Client: My target is an XRE family transcriptional regulator from Bifidobacterium: MAYQIEFKPGFLERAKRMSGLKTDSAFAGALGISESALSKARKTGVATPALIVGLYAAFGFQPGEVTTIGQHNESAGQSLAA

My starting binder is an antibody Fv: VH: QVQLQESGPGLVKPSETLSLTCTVSGGSINGRKIFLGWIRQPPGKGLEWIGSILGSGITLYNPSLKSRVTISVDTSKNQFSLKMNSMTAADTAVYYCARGNLRILYRPSPSLQMPVDYWGQGTLVTVSS VL: QSALTQPPSVSGAPGQRVAISCTGSSALVGDGLVAHWYQQLPRTAPKLLIYGNDKRPSGVPDRFSGSQSGTSASLVITGLQPEDEADYFCQSEDDDSLVQVFGTGTKVTVL

Predicted complex (target, then binder):
């Protein structure tokens, strides 16, 4: 069993809408991440440190307001680190 | 204009806890893009990042040190601190406090970057049995 | 394990060109290494010299330049001067975790 930090459901799309940025390229650029990293975050829900920091630096979203703790054990994957 | 100064004990006994404080002058430590950090250098050796704290309060630590390190901020005093438990002789080093601003750089994808803009003068911490 | 490897030393005569490599382990390189460079004069704190592979902060002479190719970054000093004798460190970070890694360091000797 591994715990990980996840975005609250639908948050990334709400943040993009609130930003006024129309493309994933522009939104990812504002956060300082690749489009690939943004796509991965949508699919997995995982809130990496870079995403959390980028959302705060660009838009002022507090980490505690946009994330929750989830539990994943099925993909036998990467250990989580803070 | 911005200056950083480390303060704390120069000598720590094995197994005890190191506490260092960095005082920042010439600029506030508040800001969405500011990060504050600690880096150490054993005598005659290279630089090792210990950890950083960002404006959101998120902390990032070197995985090899994470279990025994805490970084905190006191905004009312314009200071930030390092606490490191269970010190050993291998922890003897010059400890630098550090400050920088997050940057977004493209090569070719955008990425967050944390170059250190300001360094303290460094303080030698000796762990002596 | 994330690592940045540098040659232990390089040397050159005044006026010459020296280059310092910084090679990232596969864990750090990702889409391409992004390196920052620091100069550490004897008994002093490091100072930022180059960031983002090739960008000079204000006040850094243009004889210092940086580049990147593949898994490696390079710092070049042209017109080498006696005051350039120092240790030079590269630094990079993981794109996802933002874990910071410093290179092993290079001593530049001016002959």
């Amino acid at each position: 069993m591994a715990y990980q930090i996840e975005f609250k459901p639908g948050f990334l799309e709400r943040a993009k809408r609130m930003s006024g940025l129309k493309t994933d390229s522009a939104f990812a650029g504002a956060l300082g991440i690749s489009e690939s990293a943004l796509s991965k975050a949508r699919k997995t829900g995982v809130a990496t440190p870079a995403l959390i920091v980028g959302l705060y630096a660009a838009f002022g979203f507090q980490p505690g307001e946009v994330t929750t703790i989830g539990q994943h054990n099925e993909s036998a994957g990467q250990s989580l680190a803070a | 204009q911005v200056q950083l100064q480390e303060s704390g004990p120069g000598l720590v006994k094995p197994s005890e806890t190191l506490s260092l404080t960095c005082t920042v002058s010439g600029g506030s430590i508040n800001g969405r893009k500011i990060f504050l950090g600690w880096i150490r250098q054993p005598p005659g050796k290279g630089l090792e990042w210990i950890g950083s704290i960002l404006g959101s309060g998120i902390t990032l630590y070197n995985p090899s040190l994470k279990s025994r390190v805490t970084i905190s901020v006191d905004t009312s005093k314009n200071q930030f601190s390092l606490k490191m438990n269970s010190m050993t002789a291998a922890d003897t080093a010059v400890y630098y406090c550090a400050r920088g601003n997050l940057r977004i750089l493209y090569r070719p994808s955008p990425s967050l970057q944390m170059p250190v803009d300001y360094w303290g003068q460094g303080t030698l911490v000796t762990v002596s049995s | 394990q994330s690592a940045l490897t540098q040659p232990p030393s390089v040397s050159g005569a005044p006026g010459q060109r020296v280059a310092i490599s910084c090679t990232g382990s596969s864990a750090l390189v990702g889409d391409g290494l992004v390196a920052h460079w620091y100069q550490q004069l004897p008994r002093t704190a490091p100072k930022l010299l180059i960031y983002g592979n090739d960008k000079r902060p204000s006040g850094v002479p243009d004889r210092f330049s940086g580049s990147q190719s593949g898994t490696s970054a390079s710092l070049v000093i042209t017109g080498l001067q006696p005051e350039d004798e120092a240790d030079y460190f590269c630094q990079s970070e993981d794109d996802d975790s933002l874990v910071q890694v410093f290179g092993t360091g290079t001593k530049v000797t001016v002959l």

How does it sit on the target?

Consultant: All structures and outcomes here are computed predictions, not measurements. Numbering is sequential along each chain, and binder residues are marked heavy or light.

Heavy Leu54, Ile58, Leu102 and Leu112 and light Leu98 surround Val53 on a target helix. Heavy Arg32 lies against target Tyr56, Ala57 and Gly60, while heavy Pro110 covers target Gly29 and the loop from Gly32 to Ser34. Backbone hydrogen bonds join heavy Leu112 to target Gly32 and light Asp96 to target Ala50.

Client: Does putting asparagine in place of heavy Ser56, alanine in place of heavy Ser111 and proline in place of light Asp96 reduce binding?

Consultant: Yes, predicted binding drops sharply, and no reliable pose emerges. Proline lacks an amide hydrogen and restricts the backbone, so it may disrupt the bond to target Ala50, though the three substitutions cannot be separated.

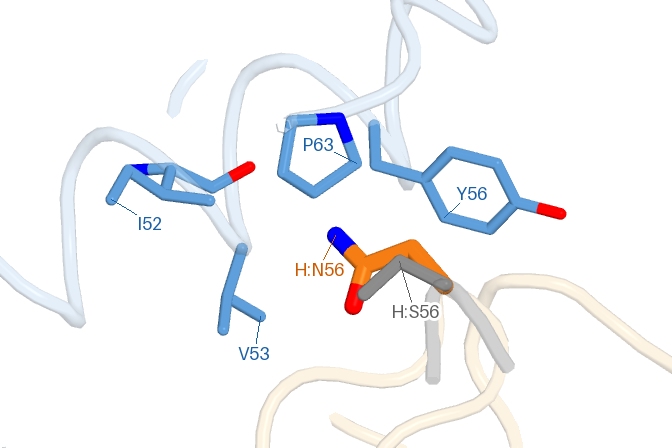
Asparagine (orange) in place of heavy Ser56 (gray), overlaid on the earlier pose, with target Ile52, Val53, Tyr56 and Pro63 (blue). Each close-up shows one of several predicted models, with close polar atoms joined by dashes; the text counts only contacts that most of the models share.

Client: Would a variant with glutamine in place of light Glu93 lose grip?

Consultant: No, its predicted grip tightens, making it the running best. Neither residue steadily touches the target, and heavy Leu112 loses contact with target Ala50. The substitution removes a negative charge, but the contacts don't explain the gain.

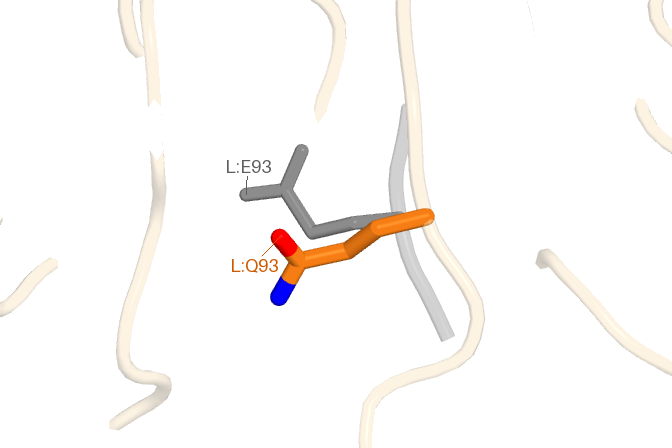
Glutamine in place of light Glu93, with no target residue near enough to draw.

Client: With arginine in place of heavy Ser111, serine in place of heavy Leu112 and phenylalanine in place of light Leu98, does binding match, exceed or fall short of the running best?

Consultant: It is predicted to fall short. Serine keeps the backbone bond to target Gly32 but loses leucine's packing there and on target Val53. Heavy Ser109 and Pro110 also leave target Ser34. The arginine and phenylalanine keep their predecessors' contacts, but may share the blame.

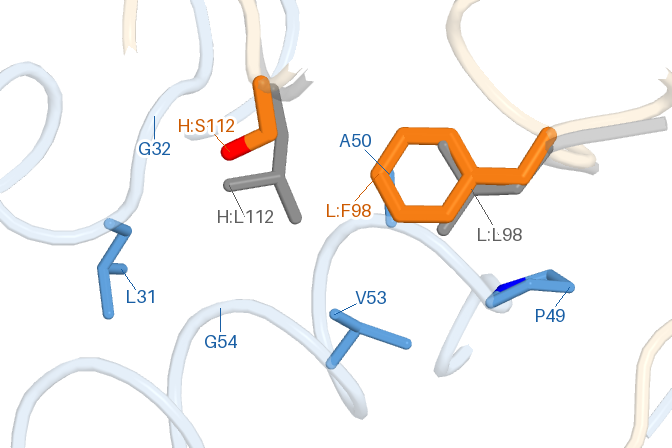
Serine in place of heavy Leu112 and phenylalanine in place of light Leu98, near target Gly32, Ala50 and Val53.

Client: Is the binder better with asparagine in place of heavy Tyr106, threonine in place of heavy Ser109 and asparagine in place of light Leu98?

Consultant: No, it is modelled as far poorer, without a dependable pose. Polar asparagine plausibly suits target Ala50 and Val53 less well than light Leu98 does, although its effect isn't isolated.

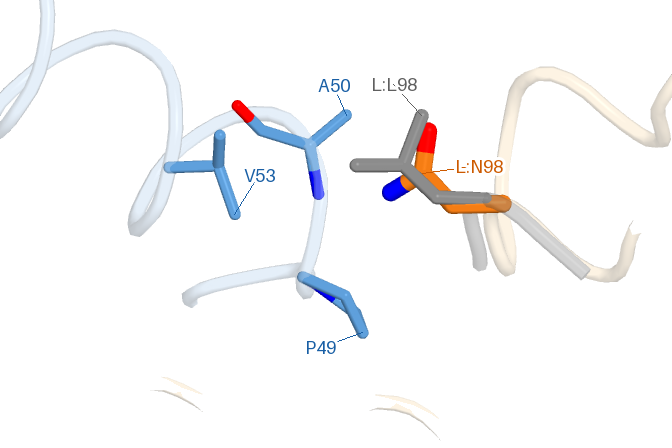
Asparagine in place of light Leu98, overlaid on the earlier pose beside target Pro49, Ala50 and Val53.

Client: Are methionine in place of heavy Arg32, proline in place of heavy Leu60 and isoleucine in place of light Leu98 likely to hurt the interaction?

Consultant: Yes, the predicted harm is severe, and the placement is uncertain. Methionine's side chain cannot reproduce arginine's hydrogen bond to the backbone of target Phe59. Proline could also distort its loop, and isoleucine branches differently from leucine.

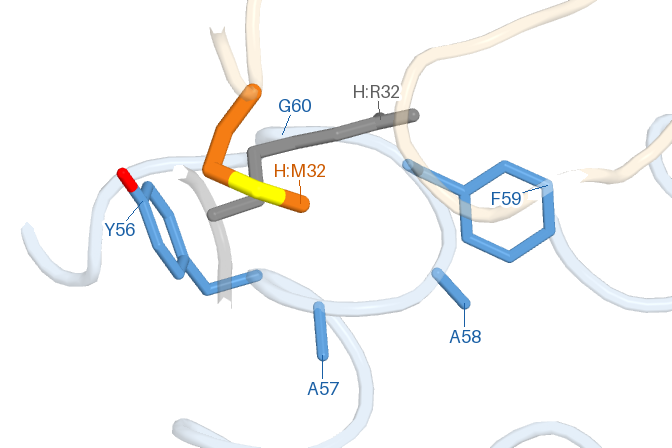
Methionine in place of heavy Arg32, with target Tyr56 through Gly60.

Client: What happens with methionine in place of heavy Lys33, glycine in place of light Ser97 and phenylalanine in place of light Leu98?

Consultant: Computed binding gets much weaker. Yet methionine settles against target Ala57, heavy Arg32 gains a bond to that residue's backbone, and the light positions keep their contacts. The contacts leave this loss unexplained.

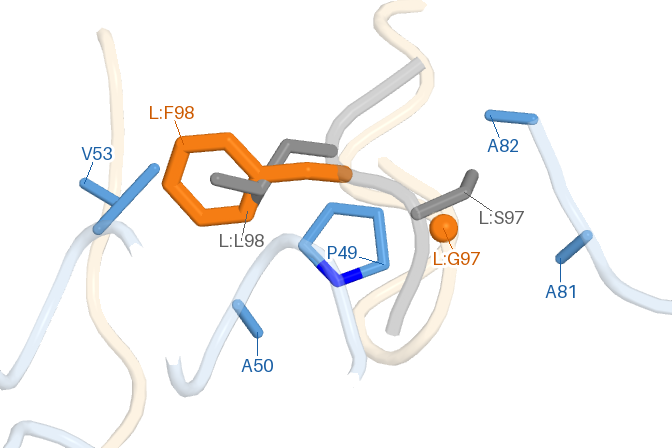
Phenylalanine in place of light Leu98 and glycine in place of light Ser97, near target Pro49, Ala50 and Val53.

Client: Does phenylalanine in place of heavy Met114 reduce binding?

Consultant: No, it increases predicted binding and joins light Gln93 in the running best. Methionine has no steady contact, whereas the ring grazes target Val53. Heavy Arg32 gains a bond to the backbone of target Ala57 and light Leu98 reaches target Pro49, while heavy Leu102 eases off target Val53. The benefit may come through repositioning other residues.

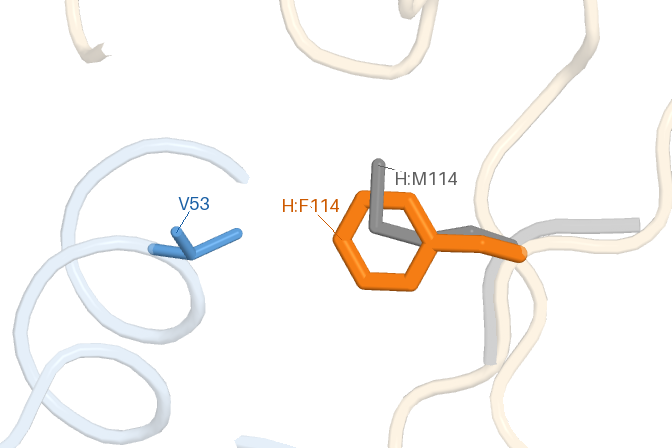
Phenylalanine in place of heavy Met114, beside target Val53.

Client: Would leucine in place of heavy Pro110, arginine in place of heavy Leu112 and alanine in place of light Asp95 cost grip?

Consultant: Yes, the modelled grip loosens greatly. Leucine misses proline's contacts with target Gly32 and Ser34. Arginine bonds to the backbone of target Ala30 and Leu31 but gives up target Val53, and alanine still only brushes target Ala50. The new polar bonds apparently don't repay the lost packing.

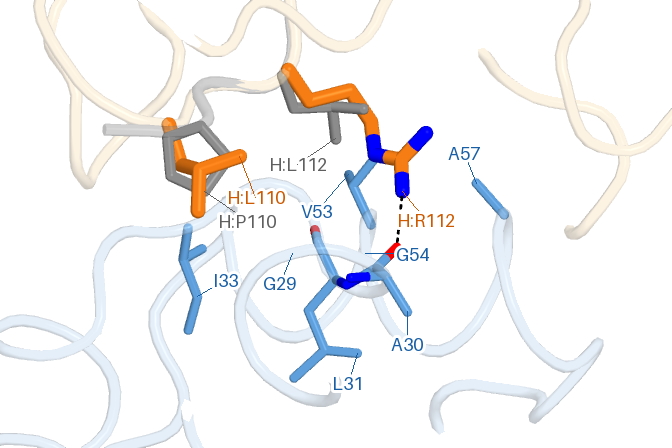
Arginine in place of heavy Leu112 and leucine in place of heavy Pro110, near target Gly29, Ala30, Leu31 and Val53.

Client: Does phenylalanine in place of heavy Pro110 retain, exceed or fall short of the running best's binding?

Consultant: It falls short in the prediction. The ring keeps target Gly29 and Gly32 but loses target Ile33 and Ser34. Compact, rigid proline probably follows this turn more closely.

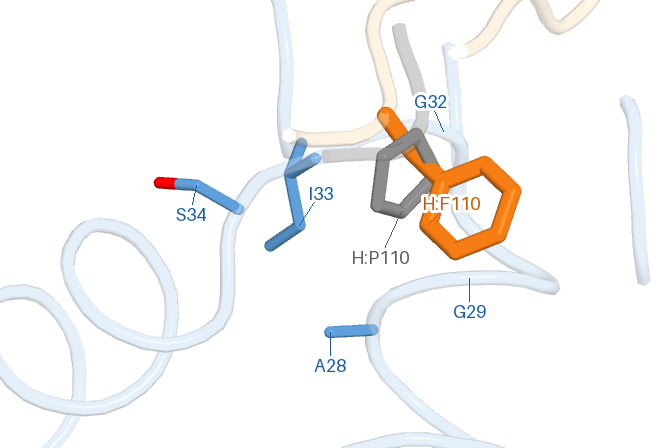
Phenylalanine in place of heavy Pro110, with target Gly29, Gly32, Ile33 and Ser34.

Client: Is the variant with valine in place of heavy Leu60 a better binder?

Consultant: No, it is predicted to be much poorer. Leucine skims target Pro49 and Val53, and the shorter valine steadily reaches neither. Some packing appears elsewhere, but heavy Arg32 loses its bond to target Ala57, and heavy Ser56 and Ile58 lose interactions with target Tyr56. Leucine may help seat its neighbours in this pose.

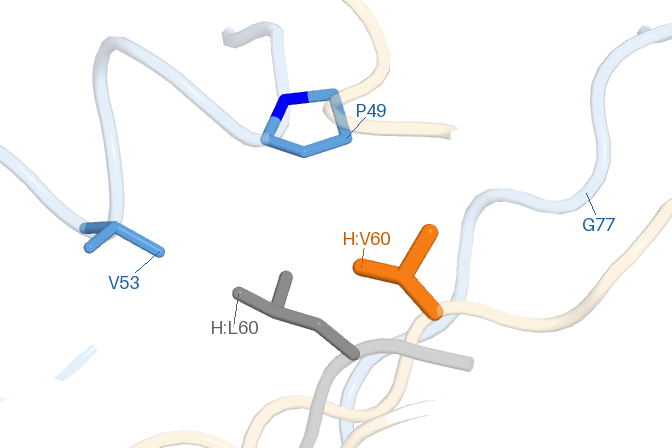
Valine in place of heavy Leu60, near target Pro49 and Val53.

Client: Are valine in place of heavy Leu102, valine in place of heavy Pro110 and glutamine in place of heavy Ser111 likely to hurt?

Consultant: Yes, binding is expected to suffer badly. Heavy Val102 makes no steady contact, heavy Val110 misses target Gly29 and Ser34, and glutamine adds no contact. Poorer coverage of the target's turn is again a plausible contributor.

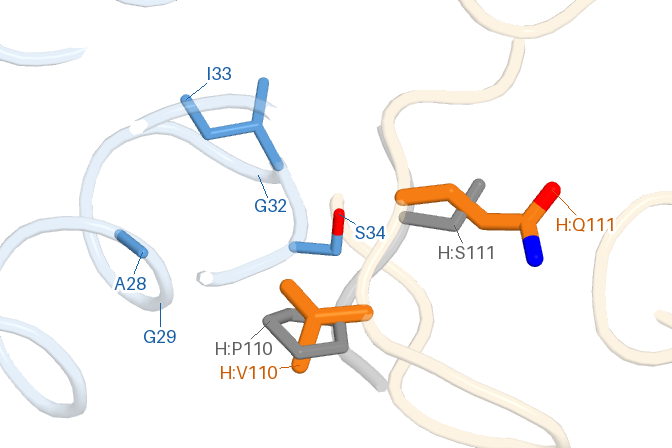
Valine in place of heavy Pro110 and glutamine in place of heavy Ser111, near target Gly29, Gly32, Ile33 and Ser34.

Client: What happens with methionine in place of heavy Phe114, glycine in place of light Asp95 and tyrosine in place of light Leu98?

Consultant: Predicted binding gets far weaker, with no trustworthy pose. This undoes a helpful substitution while adding flexibility and bulk near target Ala50, and any of these could matter.

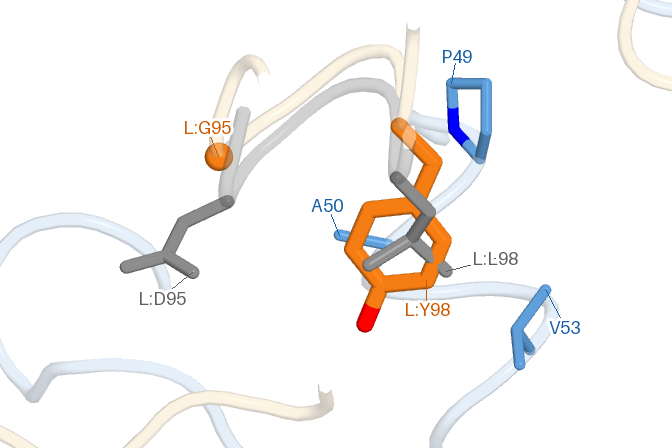
Tyrosine in place of light Leu98 and glycine in place of light Asp95, with target Pro49, Ala50 and Val53.

Client: Do arginine in place of heavy Lys33, glutamate in place of heavy Gly57 and alanine in place of heavy Ser109 reduce binding?

Consultant: No, predicted binding increases, and all three enter the running best. Where lysine only grazes target Ala57, arginine rests on it and bonds to its backbone. Glutamate lies against target Tyr56, which gains bonds from heavy Arg32 and Gly55 and packing from heavy Leu54, while losing heavy Ser56. Alanine keeps target Ser34. A closer fit around the helix end seems likely, but no single substitution earns the credit.

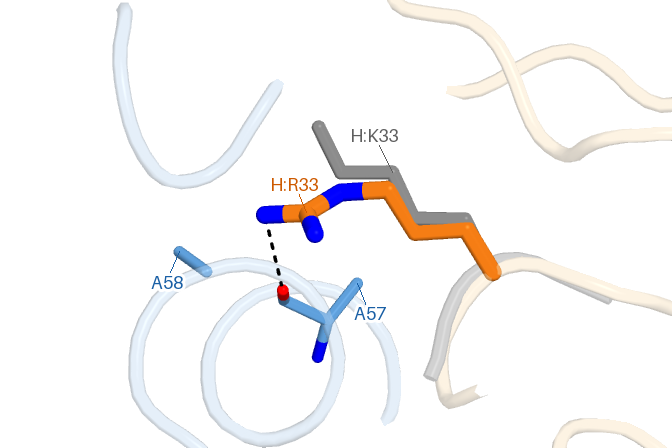
Arginine in place of heavy Lys33, beside target Ala57 and Ala58.

Client: Would phenylalanine in place of light Leu98, on its own, cost grip?

Consultant: Yes, the predicted grip loosens sharply. The position loses target Pro49, and target Ala50 loses both its packing with heavy Leu112 and its backbone bond to light Asp96. The ring may be too bulky to let those partners close in.

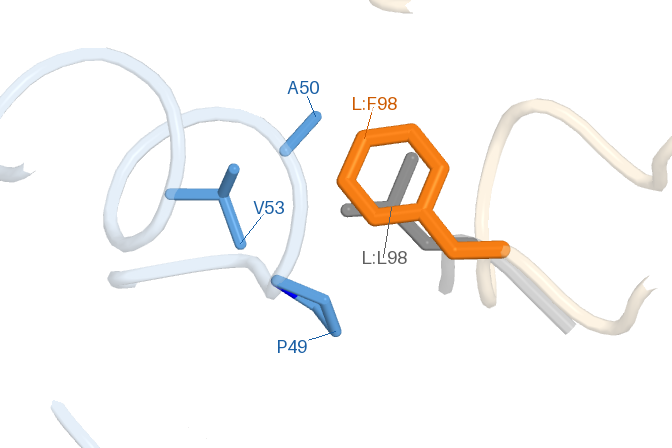
Phenylalanine in place of light Leu98, with target Pro49, Ala50 and Val53.

Client: With serine in place of heavy Arg32 and phenylalanine in place of both light Asp95 and light Leu98, does binding match, exceed or fall short of the running best?

Consultant: It is predicted to fall far short, with no convincing pose. Serine is probably too short for arginine's bonds to the backbone of target Tyr56 and Ala57, but light Phe98 is already damaging alone.

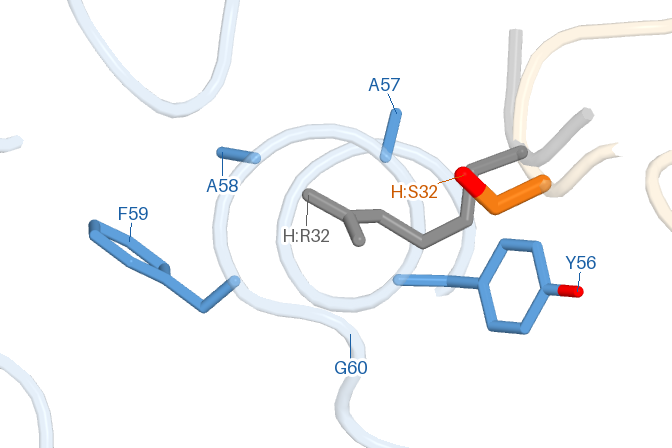
Serine in place of heavy Arg32, with target Tyr56 through Gly60.

Client: Is the binder better with phenylalanine in place of heavy Glu57 and arginine in place of both heavy Leu60 and light Ser97?

Consultant: No, predicted binding is on par, so the running best stands. The pose changes, however. Phenylalanine meets target Phe59 instead of Tyr56, heavy Arg60 bonds to the backbone of target Arg17 and Met18, and light Arg97 has no steady partner. That says little about how these residues suit the earlier pose.

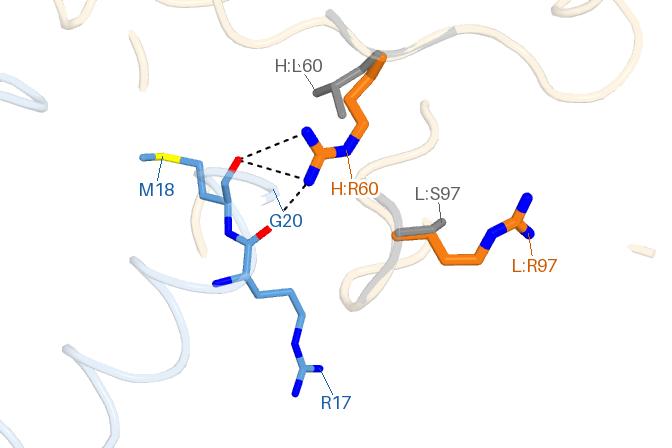
Arginine in place of heavy Leu60 and light Ser97, with the old binder overlaid on the new pose near target Arg17, Met18 and Gly20.

Client: Is tyrosine in place of light Leu98 likely to hurt?

Consultant: Yes, the expected loss is large. As with the lone phenylalanine substitution, contact with target Pro49 disappears and heavy Leu112 leaves target Ala50, suggesting that aromatic rings fit poorly here.

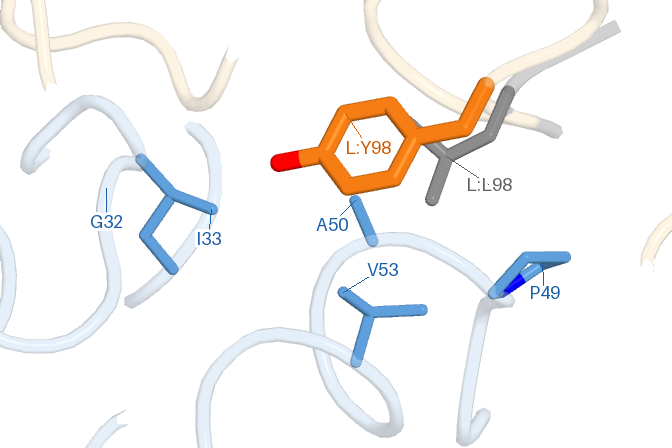
Tyrosine in place of light Leu98, near target Pro49, Ala50 and Val53.

Client: What happens with arginine in place of heavy Leu54?

Consultant: Modelled binding gets much weaker, and the pose changes. Leucine rests on target Val53 and Tyr56, whereas arginine lies against target Met18 and bonds to its backbone. The original hydrophobic patch probably accommodates a charge poorly.

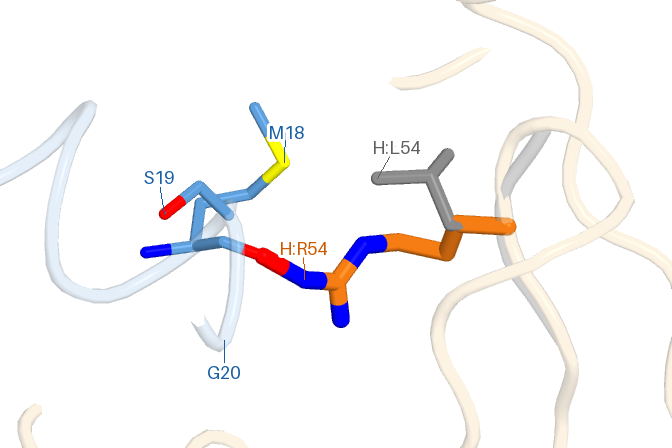
Arginine in place of heavy Leu54, with the old binder overlaid on the new pose near target Met18, Ser19 and Gly20.

Client: Which design is best overall?

Consultant: The one carrying light Gln93 and heavy Arg33, Glu57, Ala109 and Phe114. It is predicted to bind far better than the start, with a confidently modelled interface. Its sequence is: VH: QVQLQESGPGLVKPSETLSLTCTVSGGSINGRRIFLGWIRQPPGKGLEWIGSILGSEITLYNPSLKSRVTISVDTSKNQFSLKMNSMTAADTAVYYCARGNLRILYRPAPSLQFPVDYWGQGTLVTVSS VL: QSALTQPPSVSGAPGQRVAISCTGSSALVGDGLVAHWYQQLPRTAPKLLIYGNDKRPSGVPDRFSGSQSGTSASLVITGLQPEDEADYFCQSQDDDSLVQVFGTGTKVTVL

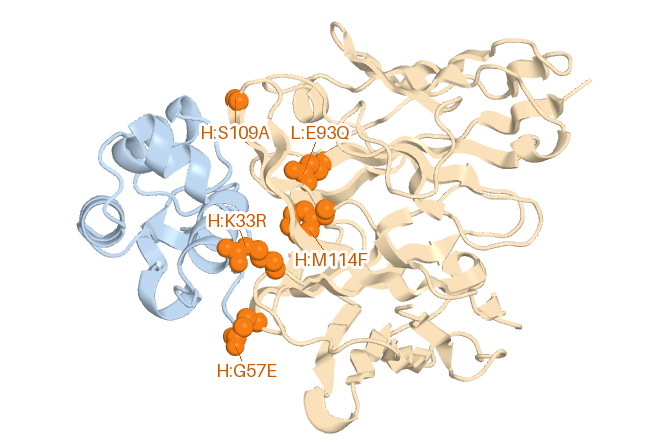
The final complex, with the target pale blue, the binder pale orange and side chains that differ from the start as orange spheres.

Client: What does this target want from a binder?

Consultant: The predictions favor aliphatic side chains over target Pro49, Ala50, Val53 and Tyr56, supplied by light Leu98 and heavy Leu54, Ile58 and Leu112. They favor compact heavy Pro110 against the turn around target Gly32, with backbone bonds from heavy Leu112 and light Asp96 intact. At the helix end, long hydrogen-bond donors, heavy Arg32 and Arg33, reach the target's backbone, though neither is tested alone.

Residues with little direct contact matter too: the predictions prefer heavy Leu60, heavy Phe114 and light Gln93. They argue against aromatic rings in place of light Leu98 or heavy Pro110, arginine in place of heavy Leu54, and valine in place of heavy Leu60.